Client: Which surface does this antibody fragment cover on its target, a bacterial HicB-like antitoxin domain?

Target: MEYPVIVEQDREAGGYVVYCPTLRGCVSQGETEEEALENIKDAIKIYLESIEDLKRLKKLRTVVVGA

Starting design: VH: EVQLVESGGGLIQPGGSLRLSCSASEFLIKIHYITWVRQAPGKGLEWVSIIQVNRKTKYADSVKGRFSISRDDSRNTLYLQMNSLRAEDTAVYYCAREVIKVRGGRISRYFDIWGQGTMVTVSS VL: QSALTQPPSASGSPGQSVTISCTGTRSFNLSRKAVSWYQQHPGKAPKLIISEDSKRPSGVPARFSGSKSGNRASLTVSGLQTEDEADYYCSSTGKTVTSLVFGTGTKVTVL

Here is the predicted structure of the unmutated complex.
């Protein structure tokens, strides 16, 4: 499944920050764009695996879309 | 409440080992960037180590090879294993949650939640 | 040698303003870096009071303000109160994207 991501170059520190705008707070960093893009994949997977725990903490709610 | 609580500090002799813990309440450590920061008595704040969401780690040069940061997601707890301790490692150790904010293409990094700290004393 | 230099101390009387500087070096220039500020009372943990140069987190009194011009960031505490007596640290992203650097610290005394 594809998730949209936004890549920002950190011109001052040298490196990249990548975030997934559809998943609140899902951010990665890397010294290269390739590293940061690889790291956001891990961050997205971990976020999705955490949804049930986040629901228990009342940090988010979910709905079913489509049928 | 959202908080971090450190534990495991104490008195240890030079060359000894100690493991610090940092437990989080009301947020998940595994989806955040968590950092250890230390402060020697009467001195300023020093960045020590970070664990990233994907468990990749970075260390200050002063502790590289001696300290190891790790995370137990099932306990919602972060650890700092400190080996080959030296007198200059004497400090209060804080864990802190890092926020990475991107606004208008600008990137900022800051610590929004700090624990109360745990004291490590390395002395004969 | 610290990359971010602050005066070691500053003081003011209740109701006055105190401004604390945080200055980068030629090789660690703040003009394009975001700066945050932390307040630390004796025996307590640091607390975030300014992020993104000038943003005040919820619950931080309006008398705290931050600014940055060139290689110098400033924290101003207006309407100084006795509880503002504390150590203050600036911070910014270090030489790599994952590291942070703290300033040398400033002790504020309320006279």
């Amino acid at each position: 499944m594809e998730y949209p991501v936004i890549v920002e170059q950190d011109r001052e520190a040298g490196g990249y920050v990548v975030y997934c705008p559809t998943l609140r707070g899902c951010v990665s960093q890397g010294e290269t764009e390739e590293e940061a893009l690889e790291n956001i994949k891990d961050a997205i997977k971990i976020y999705l695996e955490s949804i049930e725990d986040l629901k228990r903490l009342k940090k988010l709610r979910t709905v079913v879309v489509g049928a | 409440e959202v908080q971090l609580v450190e534990s495991g500090g104490g008195l240890i002799q030079p060359g000894g080992s100690l493991r610090l813990s940092c437990s989080a309440s009301e947020f998940l450590i595994k989806i955040h960037y968590i950092t250890w920061v230390r402060q020697a008595p009467g001195k300023g704040l020093e960045w020590v180590s970070i664990i990233q969401v994907n468990r990749k780690t970075k260390y200050a040069d002063s502790v590289k090879g001696r300290f190891s940061i790790s995370r137990d997601d099932s306990r919602n707890t972060l650890y700092l294993q400190m080996n080959s301790l030296r007198a200059e490692d004497t400090a209060v150790y804080y864990c802190a949650r890092e926020v990475i904010k991107v606004r208008g293409g600008r990137i900022s990094r800051y610590f929004d939640i700090w624990g109360q700290g745990t004291m490590v004393t390395v002395s004969s | 040698q610290s990359a971010l230099t602050q005066p070691p101390s500053a003081s003011g009387s209740p109701g006055q303003s105190v401004t604390i500087s945080c200055t980068g070096t030629r090789s660690f220039n703040l003009s394009r870096k975001a700066v945050s500020w932390y307040q630390q009372h004796p025996g307590k943990a640091p607390k975030l009071i300014i992020s993104e140069d000038s943003k005040r987190p919820s619950g931080v009194p309006a008398r705290f303000s931050g600014s940055k011009s060139g290689n110098r960031a400033s924290l101003t505490v207006s309407g100084l109160q006795t509880e503002d007596e504390a150590d203050y640290y600036c911070s910014s992203t270090g030489k790599t994207v994952t590291s942070l650097v703290f300033g040398t610290g400033t002790k504020v005394t309320v006279l």

Consultant: It spans a helical face and the neighbouring strands. Heavy CDR1 and CDR2 lie along the target's helices from Asn39 to Leu57, heavy CDR3 covers the strands around Val17, Val27 and Gln29, and the light chain meets Glu12 and Gln29. Numbering is sequential along each chain; binder residues are marked heavy or light, and the rest are the target's. Every structure and effect here comes from a model's assessment of the interface, not from measurement.

Client: What does the first round, heavy L28M + G105L, do?

Consultant: Computed binding goes down sharply. Heavy Leu28 starts against Asp53, Leu54 and Leu57, while heavy Gly105 only grazes Glu8. The variant cannot be placed reliably, so contacts offer no explanation.

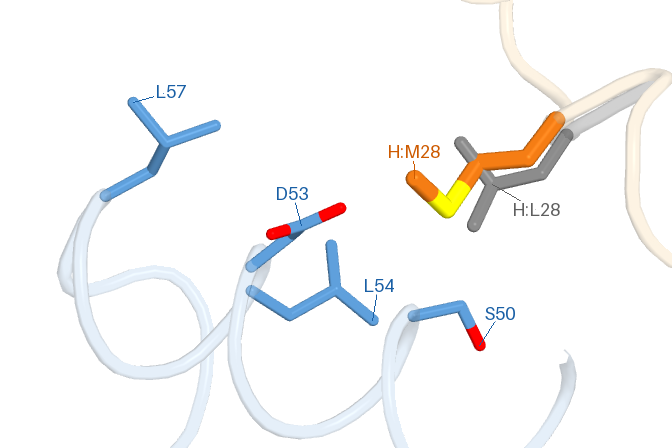
Heavy L28M near target Ser50, Asp53, Leu54 and Leu57, with the old side chain gray, the new orange and the target blue. Only one of the repeated predictions is pictured each time, with dashes for its possible hydrogen bonds; the text goes by what most predictions agree on, which may be fewer bonds.

Client: And heavy I100T + light T93L?

Consultant: The predicted effect is negative. Heavy Ile100 covers Val17, Val27 and Gln29, but the smaller, polar threonine keeps only Val27, which may expose a hydrophobic patch. Light position 93 remains marginal, and heavy Arg109 loses its salt bridge to Asp10.

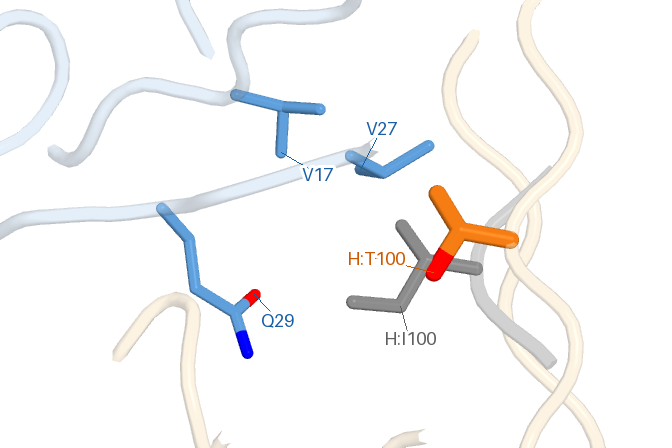
Heavy I100T with target Val17, Val27 and Gln29.

Client: What about heavy K30R + V53P?

Consultant: The pair is predicted to boost binding greatly and becomes the working design. Heavy Arg30 keeps lysine's Ile46 contact and Asp53 salt bridge, and its broader charged head hydrogen-bonds to Ser50. Heavy Pro53 keeps Ala43, releases Ile46 and may stiffen its loop. Heavy Tyr33 shifts its backbone hydrogen bond from Val27 to Gln29. Neither change can be credited alone.

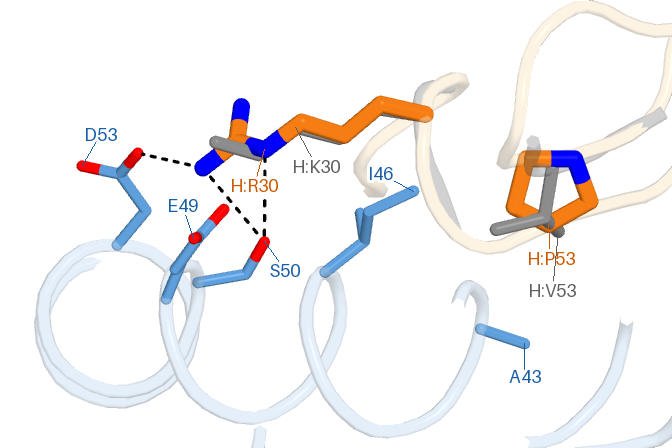
Heavy K30R + V53P with target Ala43, Ile46, Ser50 and Asp53.

Client: How does heavy P53K + G105E + I107L fare?

Consultant: It is far less likely to bind, by the model, and has no dependable pose. Heavy Pro53 sits against Ala43, and heavy Ile107 against Asp10 and Val17. A long, charged lysine may fit poorly beside Ala43, but that is conjecture.

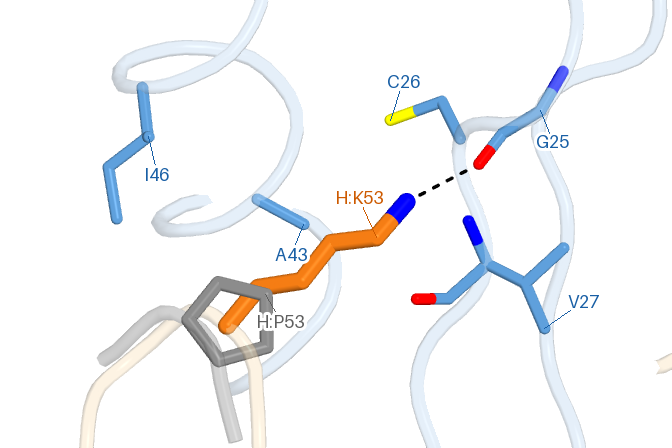
Heavy P53K near target Val27, Ala43 and Ile46.

Client: Next is heavy N54G + I100L + light K95R.

Consultant: Computed binding goes down. Glycine has no amide to replace heavy Asn54's hydrogen bonds to Asn39 and Asp42, a plausible cost. Heavy Leu100 retains isoleucine's partners, and light Arg95, like lysine, just brushes Ala13.

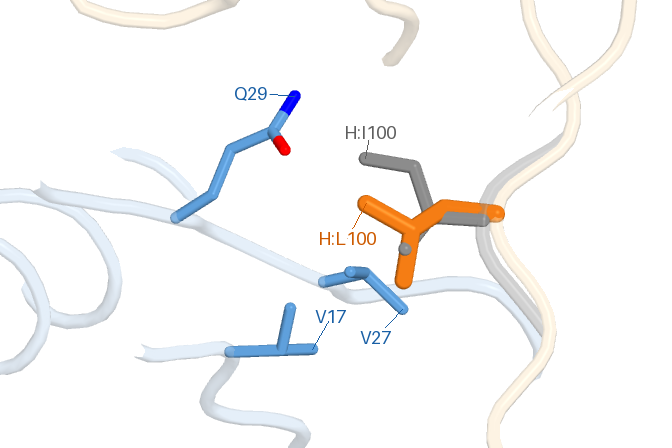
Heavy I100L with target Val17, Val27 and Gln29.

Client: What happens with heavy V102N + light R32Y?

Consultant: They are predicted to diminish binding. Heavy Val102 nestles among Glu8, Val17 and Tyr19; asparagine hydrogen-bonds to Glu8 and Tyr19 but leaves Val17. Light Tyr32 loses most of arginine's contact with Glu12, along with the complementary charge. The new bonds apparently fail to compensate.

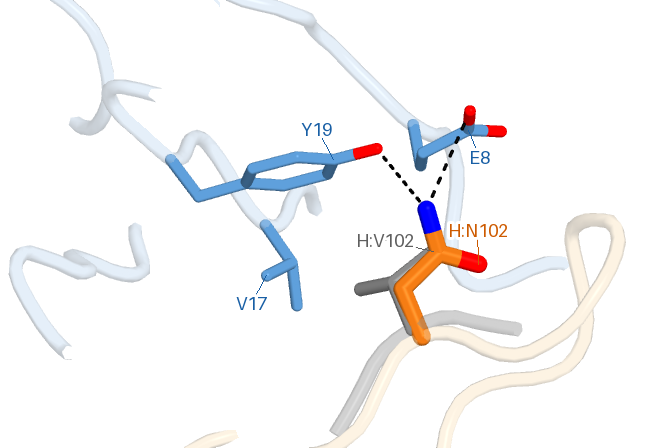
Heavy V102N with target Glu8, Val17 and Tyr19.

Client: And heavy Y33F + G105N?

Consultant: The predicted effect is strongly negative. Phenylalanine still lies over Ser28 and Gln29 and adds Val27, but lacks the hydroxyl that likely links heavy Tyr33 to the Gln29 backbone. Light Val97 also loses Gln29. Heavy Asn105 hardly meets Glu8, though replacing glycine could strain the loop.

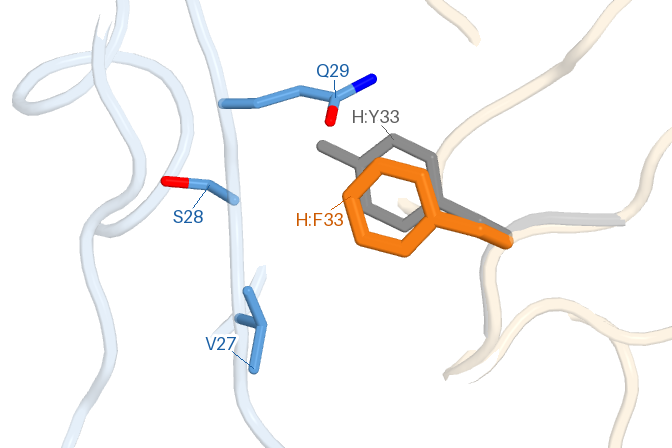
Heavy Y33F with target Val27, Ser28 and Gln29.

Client: Suppose the changes are heavy Y33F + I100N + light K33Y.

Consultant: Computed binding drops steeply. Heavy position 33 again forfeits its hydrogen bond. Heavy Asn100 bonds to Gln29 but abandons Val17, and heavy Arg109 loses Asp10 and Gln29. Light Tyr33 adds bonds to the Glu12 and Ala13 backbone, seemingly too little to offset this.

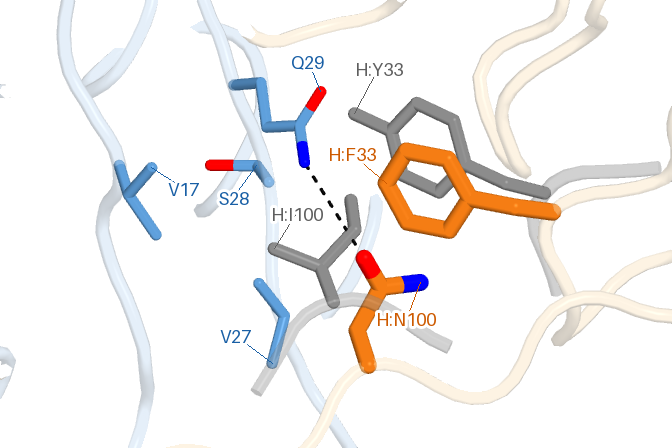
Heavy Y33F + I100N with target Val17, Val27, Ser28 and Gln29.

Client: What about light T93F + T98N?

Consultant: By the model, this version is less likely to bind. Light Thr93 rests on Ala13 and light Thr98 skims Gln29; neither larger replacement holds a contact. The salt bridge from heavy Arg109 to Asp10 also goes, suggesting that the disturbance spreads.

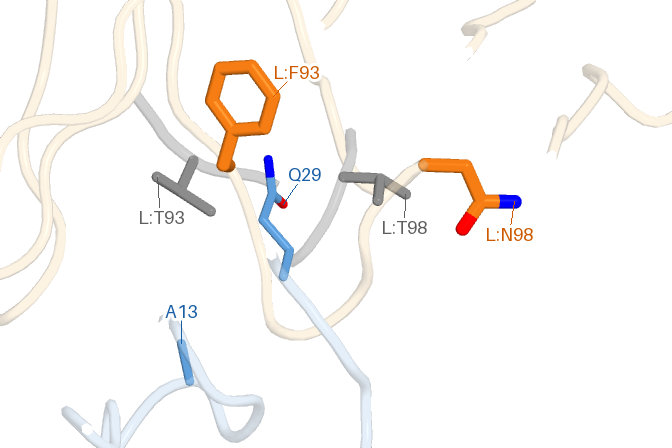
Light T93F + T98N with target Ala13 and Gln29.

Client: And heavy R30S + G105E?

Consultant: A large fall in computed binding follows. Short, neutral heavy Ser30 scarcely reaches Ile46 or Ser50 and loses the Asp53 salt bridge. Heavy Glu105 puts negative charge near Glu8, so either change could contribute.

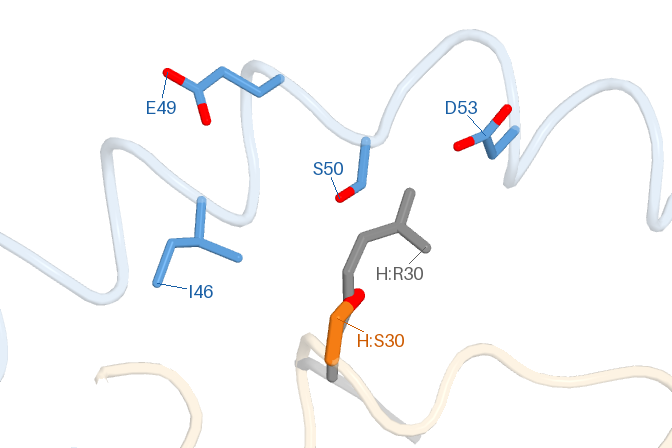
Heavy R30S with target Ile46, Ser50 and Asp53.

Client: What comes of heavy I107V + light V97T?

Consultant: Computed binding is about unchanged, and the working design stays. The shorter heavy Val107 still covers Asp10 and Val17. Light Thr97 keeps valine's Gly15 and Gln29 contacts and adds hydrogen bonds to Glu31, perhaps merely replacing bonds to water.

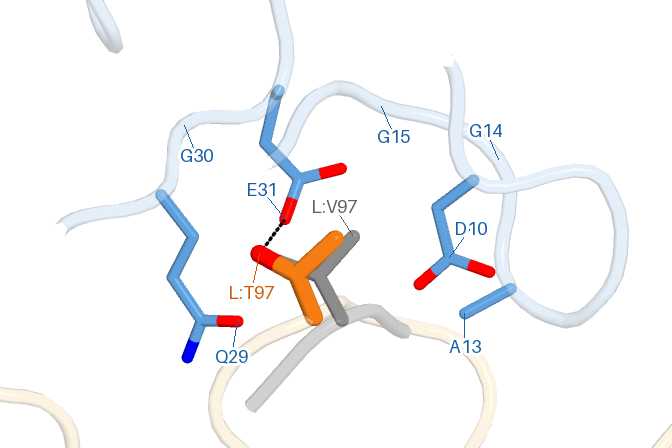
Light V97T with target Gly15, Gln29 and Glu31.

Client: How about heavy L28F + V102L?

Consultant: These are predicted to diminish binding severely. Heavy Phe28 keeps Leu54 but trades Asp53 and Leu57 for Ser50. Heavy Leu102 retains only Glu8, losing Val17 and Tyr19, and heavy Glu26 lets go of Lys59. The extra bulk probably unseats the binder.

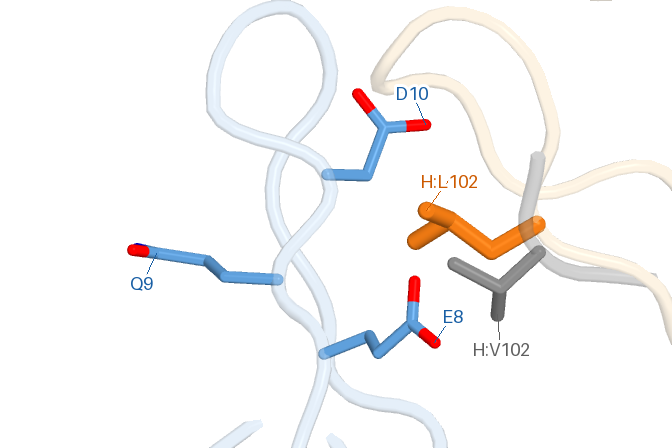
Heavy V102L near target Glu8, Gln9 and Asp10, with the old binder overlaid on the new pose.

Client: And light T96S + V97I + T98S?

Consultant: The predicted effect is positive, making this the working design. Light Ile97 keeps valine's packing and backbone hydrogen bond at Gln29 but drops Gly15. Both serines, like the threonines before them, are at the fringe. The contacts do not explain the gain.

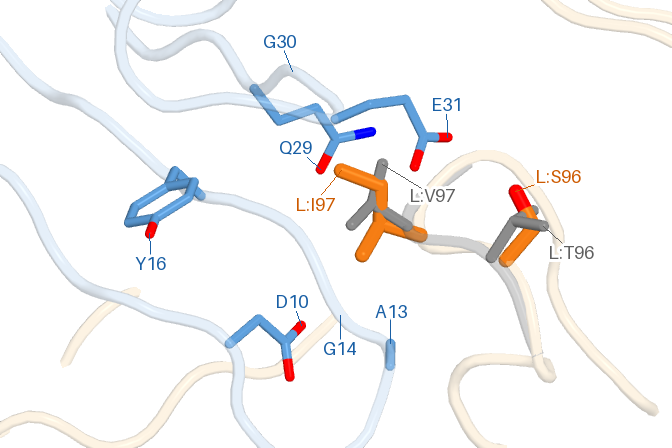
Light V97I + T96S with target Ala13, Gln29 and Glu31.

Client: What does light I97L + S99T do?

Consultant: Computed binding goes down. Light Leu97 spreads across Gly14, Gly15, Gln29 and Gly30 but loses the backbone bond to Gln29, while light position 99 makes no lasting contact either way. Touching more of the target need not mean fitting better.

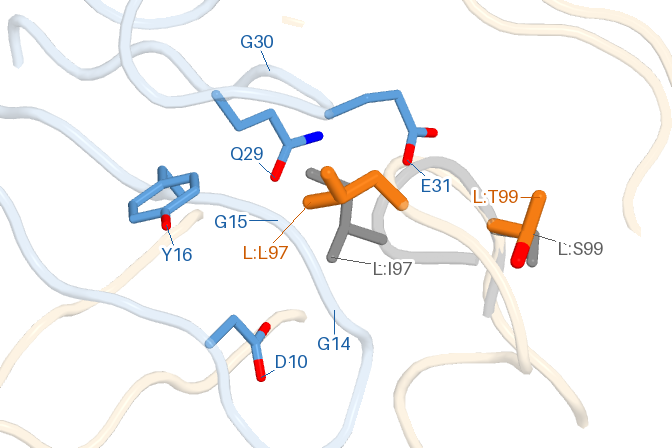
Light I97L + S99T with target Gly14, Gly15, Gln29 and Gly30.

Client: And heavy Y33R + N54R + I100L?

Consultant: The model makes it much less likely to bind. Heavy Arg33 bonds to Gln29 but leaves Ser28. Heavy Arg54 lies against Asp42 and Ile46 without asparagine's hydrogen bonds, and heavy Leu100 loses Gln29. Heavy Lys56 also releases Asn39, and heavy Arg109 its Asp10 salt bridge, so the long arginines may disrupt the fit.

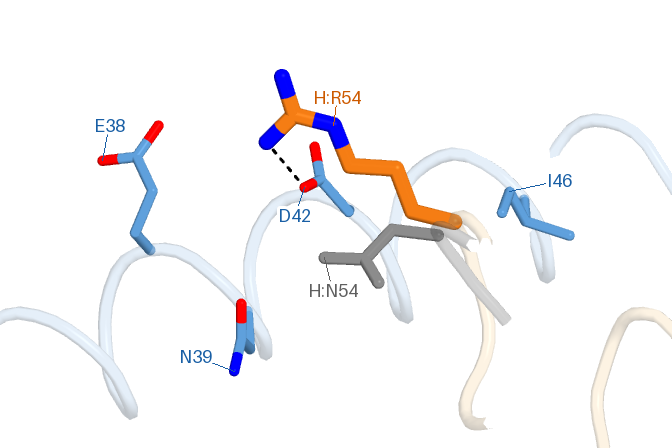
Heavy N54R with target Asn39, Asp42 and Ile46.

Client: What about heavy V102N + light F28D + I97L?

Consultant: The predicted effect is negative. Heavy Asn102 keeps Glu8 and Val17 but loses Tyr19, and light position 28 stays off the interface. Light Leu97 retains the Gln29 bond this time and adds one to Glu31, so losing that bond cannot explain both leucine results. Heavy Arg109 gives up Asp10 and Gln29, possibly outweighing a new salt bridge from heavy Arg106 to Glu12.

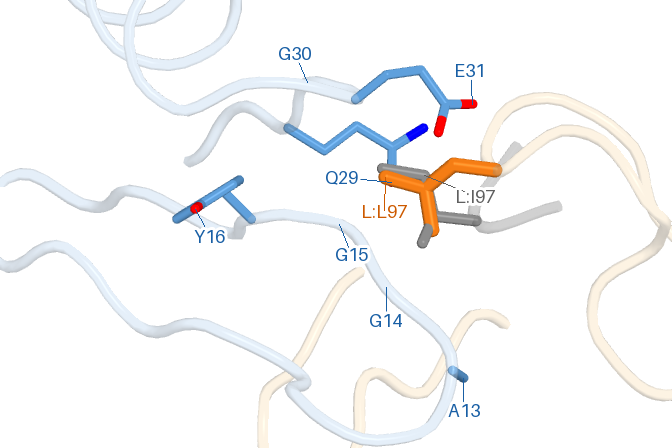
Light I97L with target Gln29, Gly30 and Glu31.

Client: Which design comes out best overall?

Consultant: The one carrying heavy K30R + V53P and light T96S + V97I + T98S. Its modelled interface is confident, and its computed binding is far above the start.

Final design: VH: EVQLVESGGGLIQPGGSLRLSCSASEFLIRIHYITWVRQAPGKGLEWVSIIQPNRKTKYADSVKGRFSISRDDSRNTLYLQMNSLRAEDTAVYYCAREVIKVRGGRISRYFDIWGQGTMVTVSS VL: QSALTQPPSASGSPGQSVTISCTGTRSFNLSRKAVSWYQQHPGKAPKLIISEDSKRPSGVPARFSGSKSGNRASLTVSGLQTEDEADYYCSSTGKSISSLVFGTGTKVTVL

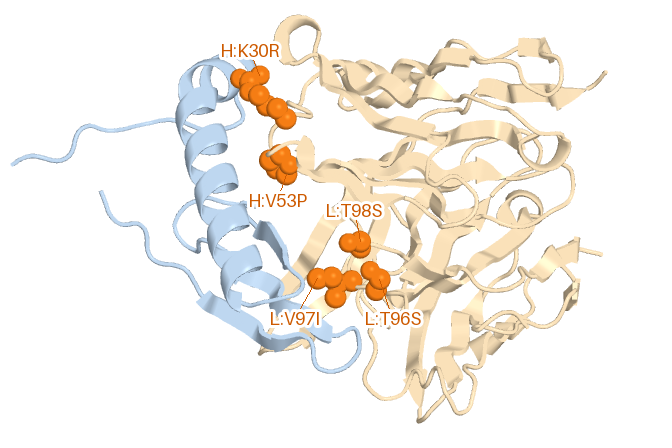
The final complex, target pale blue and binder pale orange, with changed side chains as orange spheres.

Client: So what does this target want from a binder?

Consultant: Along the helices, the predictions favor leucine at heavy 28 against Leu54 and Leu57, arginine at heavy 30 for Ser50 and Asp53, proline at heavy 53, and asparagine at heavy 54 for Asn39 and Asp42. Over the strands, they favor compact, branched hydrophobic residues at heavy 100, 102 and 107 around Val17, with heavy Arg109 pairing with Asp10. Gln29 is a hub, met by heavy Tyr33 and light Ile97, while light Arg32 and Lys33 suit the acidic Glu12.

They disfavor polar residues at heavy 100 and 102, extra bulk at heavy 28 and 102, and replacing heavy Tyr33 or Gly105. Because changes always come in groups, each single-position preference is an inference, but the predictions repeatedly favor keeping the established fit over adding hydrogen bonds at its expense.